The starting design was a 117-residue nanobody against a bacterial PhoU domain-containing protein. It sat on a mostly helical surface rich in glutamate.

Target: MYHLLNELFEGVYQGLEMAVCAVRENNQTVAQEVVAMKEEVNRRTQAELERQSHSLAQGDGARLDVLNAEFELTDKLKRIYSLSKRIAKYWL

Starting nanobody: QVQLAESGGGLVQPGGSLRLSCSASGGTDSITVMGWYRQAPGKQRELVASIGGRRGGITNYADSVKGRFTISRDNVEKRVYLEMNNLKPEDTAVYYCNAIQRGRRYWGQGTQVTVSS

This is the structural model for those sequences.
Amino acid sequence: MYHLLNELFEGVYQGLEMAVCAVRENNQTVAQEVVAMKEEVNRRTQAELERQSHSLAQGDGARLDVLNAEFELTDKLKRIYSLSKRIAKYWL
Amino acid sequence: QVQLAESGGGLVQPGGSLRLSCSASGGTDSITVMGWYRQAPGKQRELVASIGGRRGGITNYADSVKGRFTISRDNVEKRVYLEMNNLKPEDTAVYYCNAIQRGRRYWGQGTQVTVSS
């Protein structure tokens, strides 16, 4: 079940779309909204990392290739939000 | 091209409630944000609330409305609502629905909310 990872994806996607909008419109309010998402994106990232850590700790039979892929995806999603935030901050 | 239609504005006494509605039409797939801004005479347009247009999106509120206003959405009909409770004279403004789709923002025509003291 990928519920937490999907929620992280949706938040990051929203932030990226808003950062693009902020650039297109030179819009400081939209840029501030992107920055304001930080705590929720961090909460979703941490929740997913804790799920991954729990899965790793519980079983010798855990699928390590799946957990590694999930970690890579989580890392890349967090990096996308960080870039979206940096773009937005430039316009502030 | 997204078209937005607002409804639900009006005159209300302080402490009262209103519910604003906004419907989106005209190719609404991939709307990622919907929300409400407001503009009082002589002031800049300011964010009131925004909500992700997709399942799992992030919701934001202006500090001045937290605890009093609630934004919600109906993705089947591509509609967003703003429940406004405990209204105050400073909430008087034209309220604009907006949506972001593929990095572009679209605005409604606005609906007047007047809170008479």
């Amino acid at each position: 079940m990928y519920h937490l990872l999907n929620e992280l994806f949706e938040g990051v996607y929203q932030g990226l779309e808003m950062a693009v909008c902020a650039v297109r419109e030179n819009n400081q309010t939209v840029a501030q909204e992107v920055v304001a998402m930080k705590e929720e994106v961090n909460r979703r990232t941490q929740a997913e990392l804790e799920r991954q850590s729990h899965s790793l700790a519980q079983g010798d039979g855990a699928r390590l290739d799946v957990l590694n892929a999930e970690f890579e995806l989580t890392d890349k999603l967090k990096r996308i939000y960080s870039l979206s935030k940096r773009i937005a901050k430039y316009w502030l | 091209q997204v078209q937005l239609a607002e409804s639900g504005g009006g005159l209300v006494q302080p402490g009262g409630s209103l519910r604003l509605s906004c419907s989106a039409s005209g190719g609404t797939d991939s709307i990622t944000v919907m929300g409400w801004y407001r503009q009082a005479p002589g002031k800049q347009r300011e964010l009131v609330a925004s909500i992700g247009g997709r399942r799992g999106g992030i919701t934001n509120y202006a500090d001045s409305v937290k605890g009093r206003f609630t934004i919600s959405r109906d993705n089947v009909e591509k509609r967003v609502y703003l429940e406004m409770n405990n209204l105050k004279p400073e909430d008087t403004a034209v309220y604009y629905c907006n949506a972001i789709q593929r990095g572009r923002r679209y605005w409604g025509q606005g609906t007047q909310v007047t809170v008479s003291s």

Numbering is sequential along each chain. CDR1 lay against target Y13, Q14, E17 and M18, CDR2 reached from target E10 to R44, and CDR3 covered target E17 to E25. Framework Y37 and L47 met the target around E33. All structures and binding changes here were computed from modelled interfaces, not measured.

The first mutant combined I58->L and R105->Y. In CDR2, I58 lay against target G11, M37, E40 and R44, with a backbone hydrogen bond to Q14. In CDR3, R105 held target E25 by a salt bridge and a backbone hydrogen bond. The result was a predicted loss. L58 no longer reached G11, and Y105 traded both E25 bonds for one to target N27. Binder Y37 and G57 also lost their hydrogen bonds, so weaker polar anchoring may have contributed.

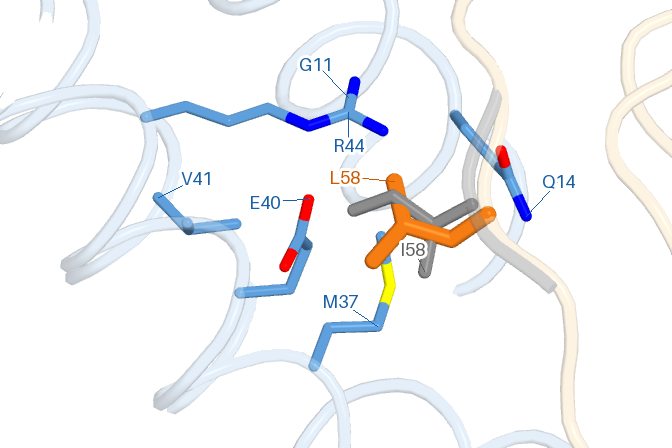
I58->L among target G11, M37, E40 and R44, with the old side chain gray, the new one orange and the target blue. In every panel, a dashed line is a polar contact in that particular model; the description keeps to bonds found in a majority of the models.

T32->N, G56->S, G57->A and I58->F came next. T32 rested on target Y13 and E17, both glycine backbones hydrogen-bonded to target R44, and I58 lay beside M37. A large predicted loss followed, with no reliable placement of the nanobody. Enlarging three consecutive residues may have crowded CDR2.

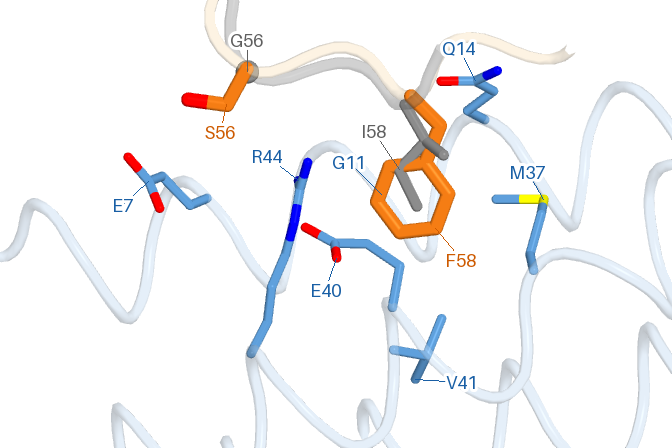
I58->F and G56->S near target E7, M37, E40 and R44.

Another mutant carried T32->P, R54->Y, I58->V and R102->N. Besides the T32 and I58 contacts, this involved R54's salt bridge to target E10 and R102's backbone bonds to target E17 and R24. The predicted loss was large, and the binding mode was unresolved. Removing the salt bridge was one plausible cause among several.

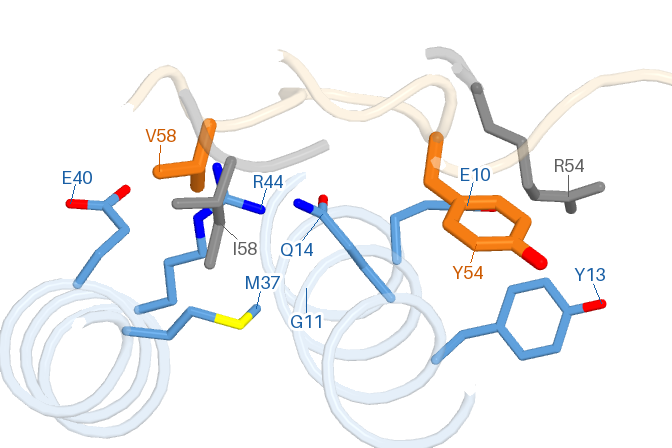
I58->V and R54->Y overlaid on the earlier pose, near target E10, Y13 and M37.

G56->H, made alone, replaced a glycine that met target R44 through its backbone. It gave a predicted gain and became the working design. H56 kept that hydrogen bond and laid its ring against target E7 and E10, so the benefit probably came from covering more of this acidic patch.

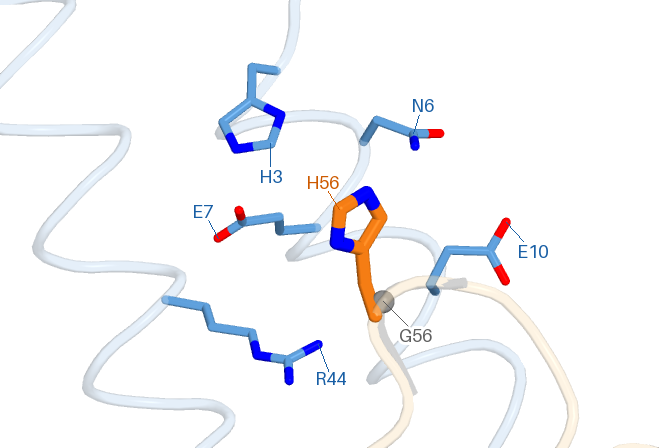
G56->H beside target E7, E10 and R44.

G52->S changed a CDR2 glycine that only grazed target Q14. This produced a large predicted loss, leaving no dependable model of the complex. So faint a contact did not explain it, but the loop may need glycine's small size or backbone freedom here.

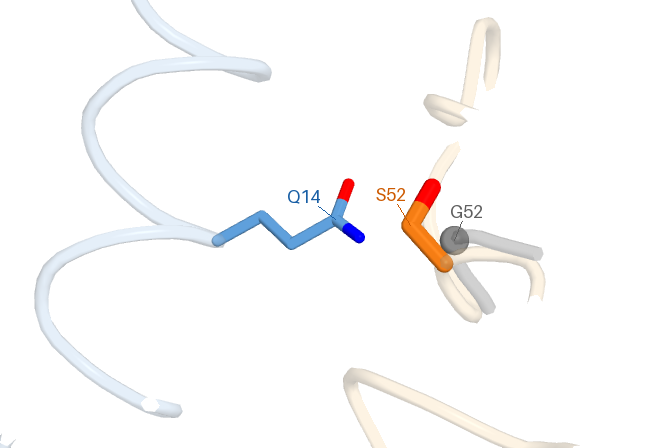
G52->S next to target Q14.

R54->Y was then paired with R55->Q. R54 bridged to target E10 and leaned on Y13, while R55 just brushed E10. The pair brought a large predicted loss and an uncertain pose. Stripping positive charge from beside E10 was a likely reason, with R54 the stronger suspect given its closer contact.

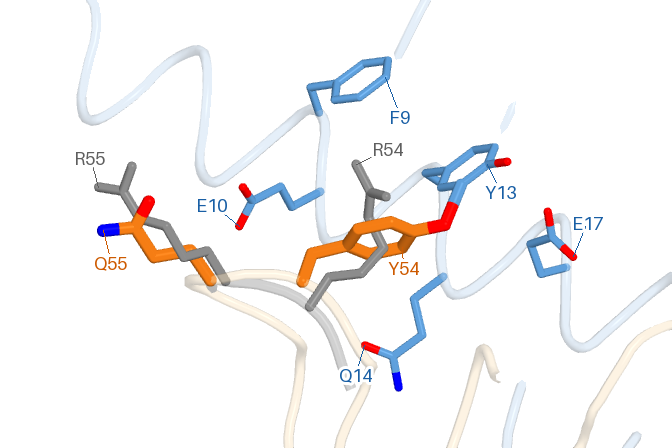
R54->Y and R55->Q near target E10 and Y13.

T32->I, I51->N, R54->I and G57->R went in together. T32 and R54 both touched target Y13, with R54 also bridging to E10. I51 had no stable contact, and G57 now only skimmed target Q14 and R44. The outcome was a large predicted loss, without a credible pose. The salt bridge was again impossible, and an arginine near target R44 may have added repulsion.

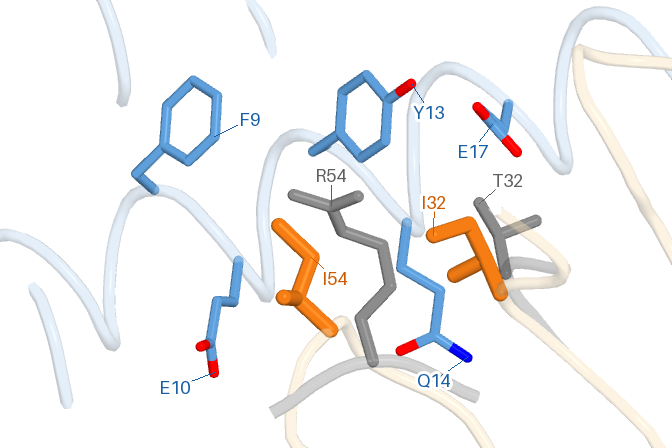
T32->I and R54->I near target E10, Y13 and E17.

The next mutant combined R55->S, G103->N, R104->K and R105->Q. R55 grazed target E10, the G103 backbone bonded to target E17, R104 pressed against the like-charged target R24, and R105 held target E25. A predicted gain made this the working design. N103 hydrogen-bonded to E17 and added contact with target V20, C21 and R24. Q105 lacked the salt bridge but kept the backbone bond to E25 and added a hydrogen bond to target N27. S55 stayed marginal and K104 still faced R24, while binder V33 lost target Q14 and R102 its bond to E17. The new CDR3 contacts plausibly outweighed those costs, though no substitution was isolated.

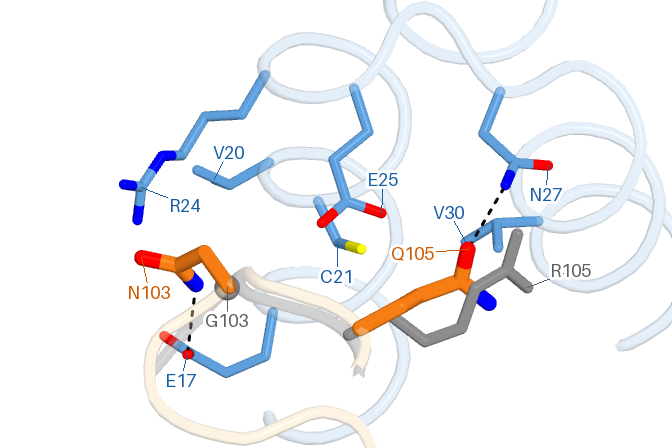
G103->N and R105->Q along target E17, V20, C21, R24, E25 and N27.

G52->R and I100->L altered the glycine near target Q14 and a CDR3 isoleucine resting on target C21 and V30. There was a large predicted loss, and no pose could be trusted. As with serine, position 52 may not have accommodated a side chain, although leucine could also have fitted the hydrophobic patch poorly.

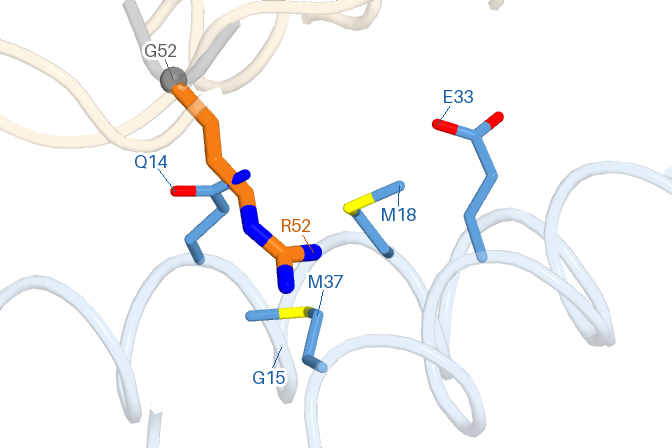
G52->R overlaid on the earlier pose, near target Q14, M18, E33 and M37.

T32->K, G52->A, S55->H and N103->G were tested as a set. T32 touched target Y13 and E17, G52 and S55 made only glancing contacts, and N103 bonded to target E17 while lying against V20, C21 and R24. The set showed a large predicted loss, with the nanobody's position undetermined. Glycine at 103 had been compatible with a pose earlier, so suspicion fell more on the other three, especially G52->A.

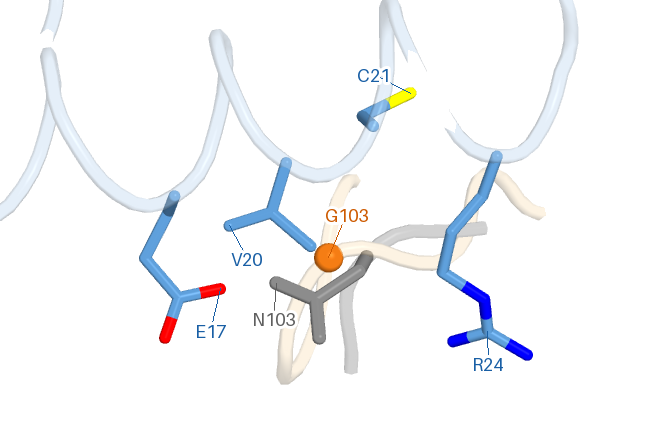
N103->G beside target E17, V20, C21 and R24.

I58->L returned, now with Q105->Y. I58 still lay between target G11, M37, E40 and R44, and Q105 hydrogen-bonded to target E25 and N27. This time the predicted loss was large. L58 retained the isoleucine's contacts, whereas Y105 touched target C21, N27 and V30 without either hydrogen bond. Both mutants with this tyrosine lost the backbone bond to E25, suggesting that it mattered, though leucine was present in both.

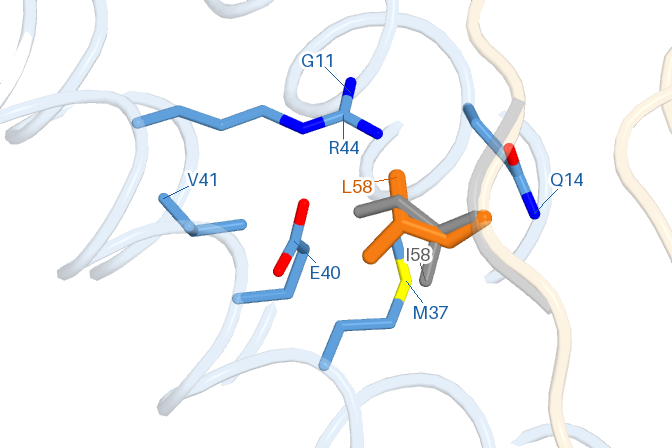
I58->L among target G11, Q14, M37, E40 and R44.

S30->G and R102->Y changed a CDR1 serine with no lasting target contact and an arginine whose backbone bonded to target R24. The pair yielded a predicted gain and was carried into the working design. G30 made no steady contact and Y102 kept the backbone bond, but binder K104 no longer sat against R24. Less positive charge near that arginine may have helped, although an effect of G30 could not be excluded.

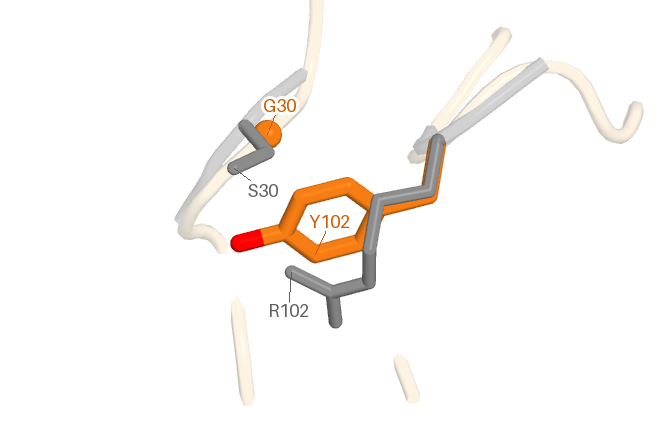
R102->Y and S30->G, with no target residue close enough to be drawn.

R54->F and I58->S replaced the partner of target E10 and the isoleucine beside target M37. A large predicted loss resulted, with no convincing pose. Phenylalanine cannot form a salt bridge and serine offers little hydrophobic surface, so either could have been responsible.

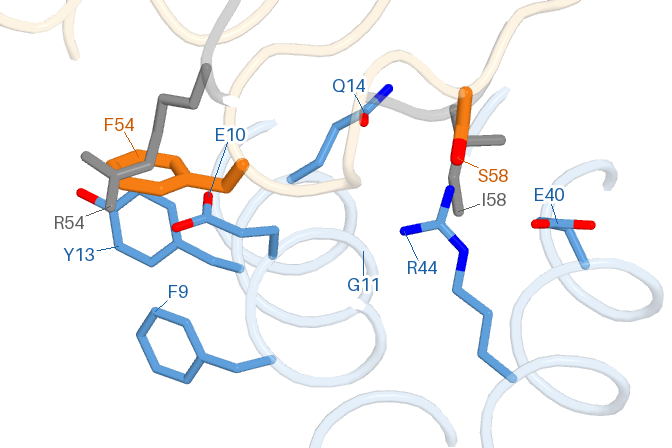
I58->S and R54->F overlaid on the earlier pose, near target E10, Y13, E40 and R44.

R54->S was combined with G57->D, at the E10 salt bridge and the glycine skimming target Q14 and R44. This too was a large predicted loss, and the docking was uncertain. Exchanging a positive charge for a negative one probably suited the nearby glutamates poorly.

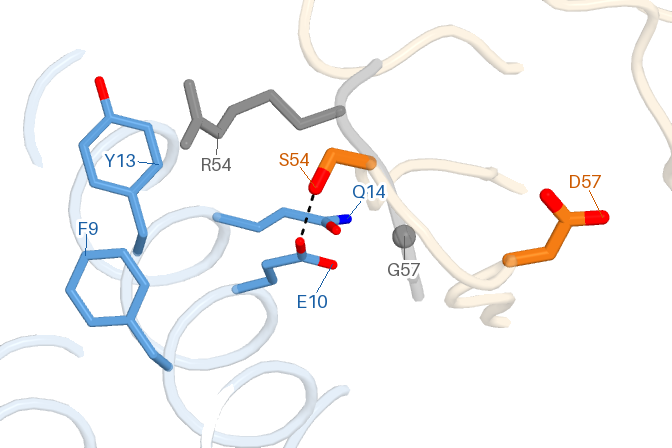
R54->S and G57->D near target E10, Y13 and Q14.

S55->I and N103->I changed a serine that brushed target N6 and E10 and the asparagine that bonded to target E17 beside V20 and R24. The model returned a large predicted loss and no settled pose. Isoleucine's side chain cannot hydrogen-bond to E17, and its branching may have strained either loop.

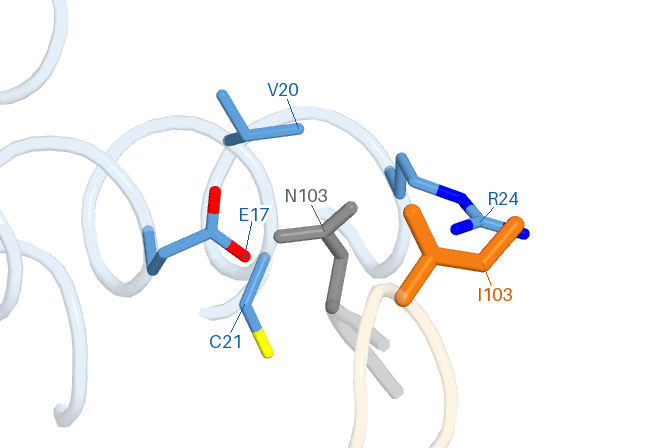
N103->I overlaid on the earlier pose, near target E17, V20 and R24.

G57->S, on its own, altered the glycine lightly touching target Q14 and R44. It caused a large predicted loss. S57 remained peripheral, and binder R54 slipped off target Y13, yet binder Y37 regained its bond to target E33 and Q105 reached target C21. These small shifts did not explain the drop, which may instead reflect a need for glycine in the loop.

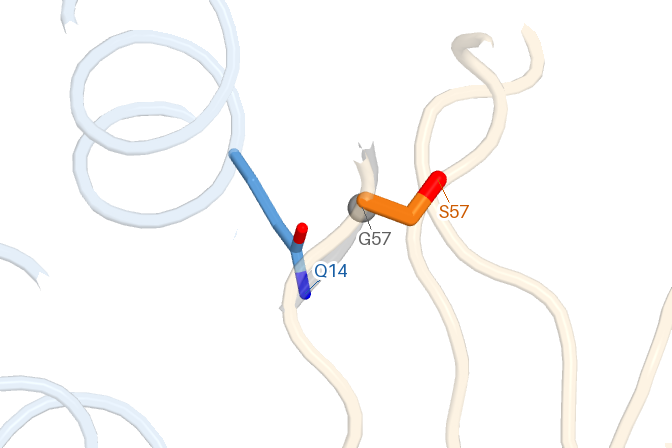
G57->S beside target Q14.

The best design overall carried S30->G, R55->S, G56->H, R102->Y, G103->N, R104->K and R105->Q. It showed a large predicted gain over the start, with a confidently modelled interface.

Final nanobody: QVQLAESGGGLVQPGGSLRLSCSASGGTDGITVMGWYRQAPGKQRELVASIGGRSHGITNYADSVKGRFTISRDNVEKRVYLEMNNLKPEDTAVYYCNAIQYNKQYWGQGTQVTVSS

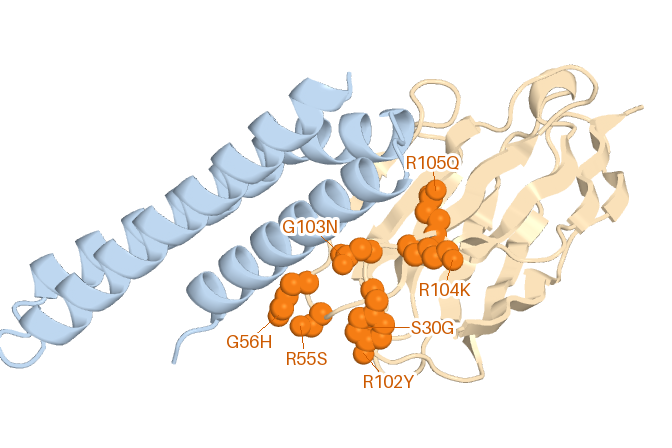
The final complex, with the target pale blue, the binder pale orange and side chains that differ from the start as orange spheres.

Against this target, the predictions favored a CDR2 with arginine at 54 for target E10, histidine at 56 against target E7 and E10, and isoleucine at 58 beside target M37. In CDR3 they favored hydrophobic I100 over target C21 and V30, uncharged Y102 near target R24, and polar amides at 103 and 105 for target E17, E25 and N27. Binder T32, V33, Y37, L47, S50 and N60 completed the interface. Only H56 was shown to give a predicted gain alone, and the other preferences rested on combined substitutions or retained contacts. The clearest thing to avoid was replacing G52 or G57, where even serine brought a large predicted loss. Mutants that replaced T32, R54 or I58, or put tyrosine at 105, also consistently fared worse.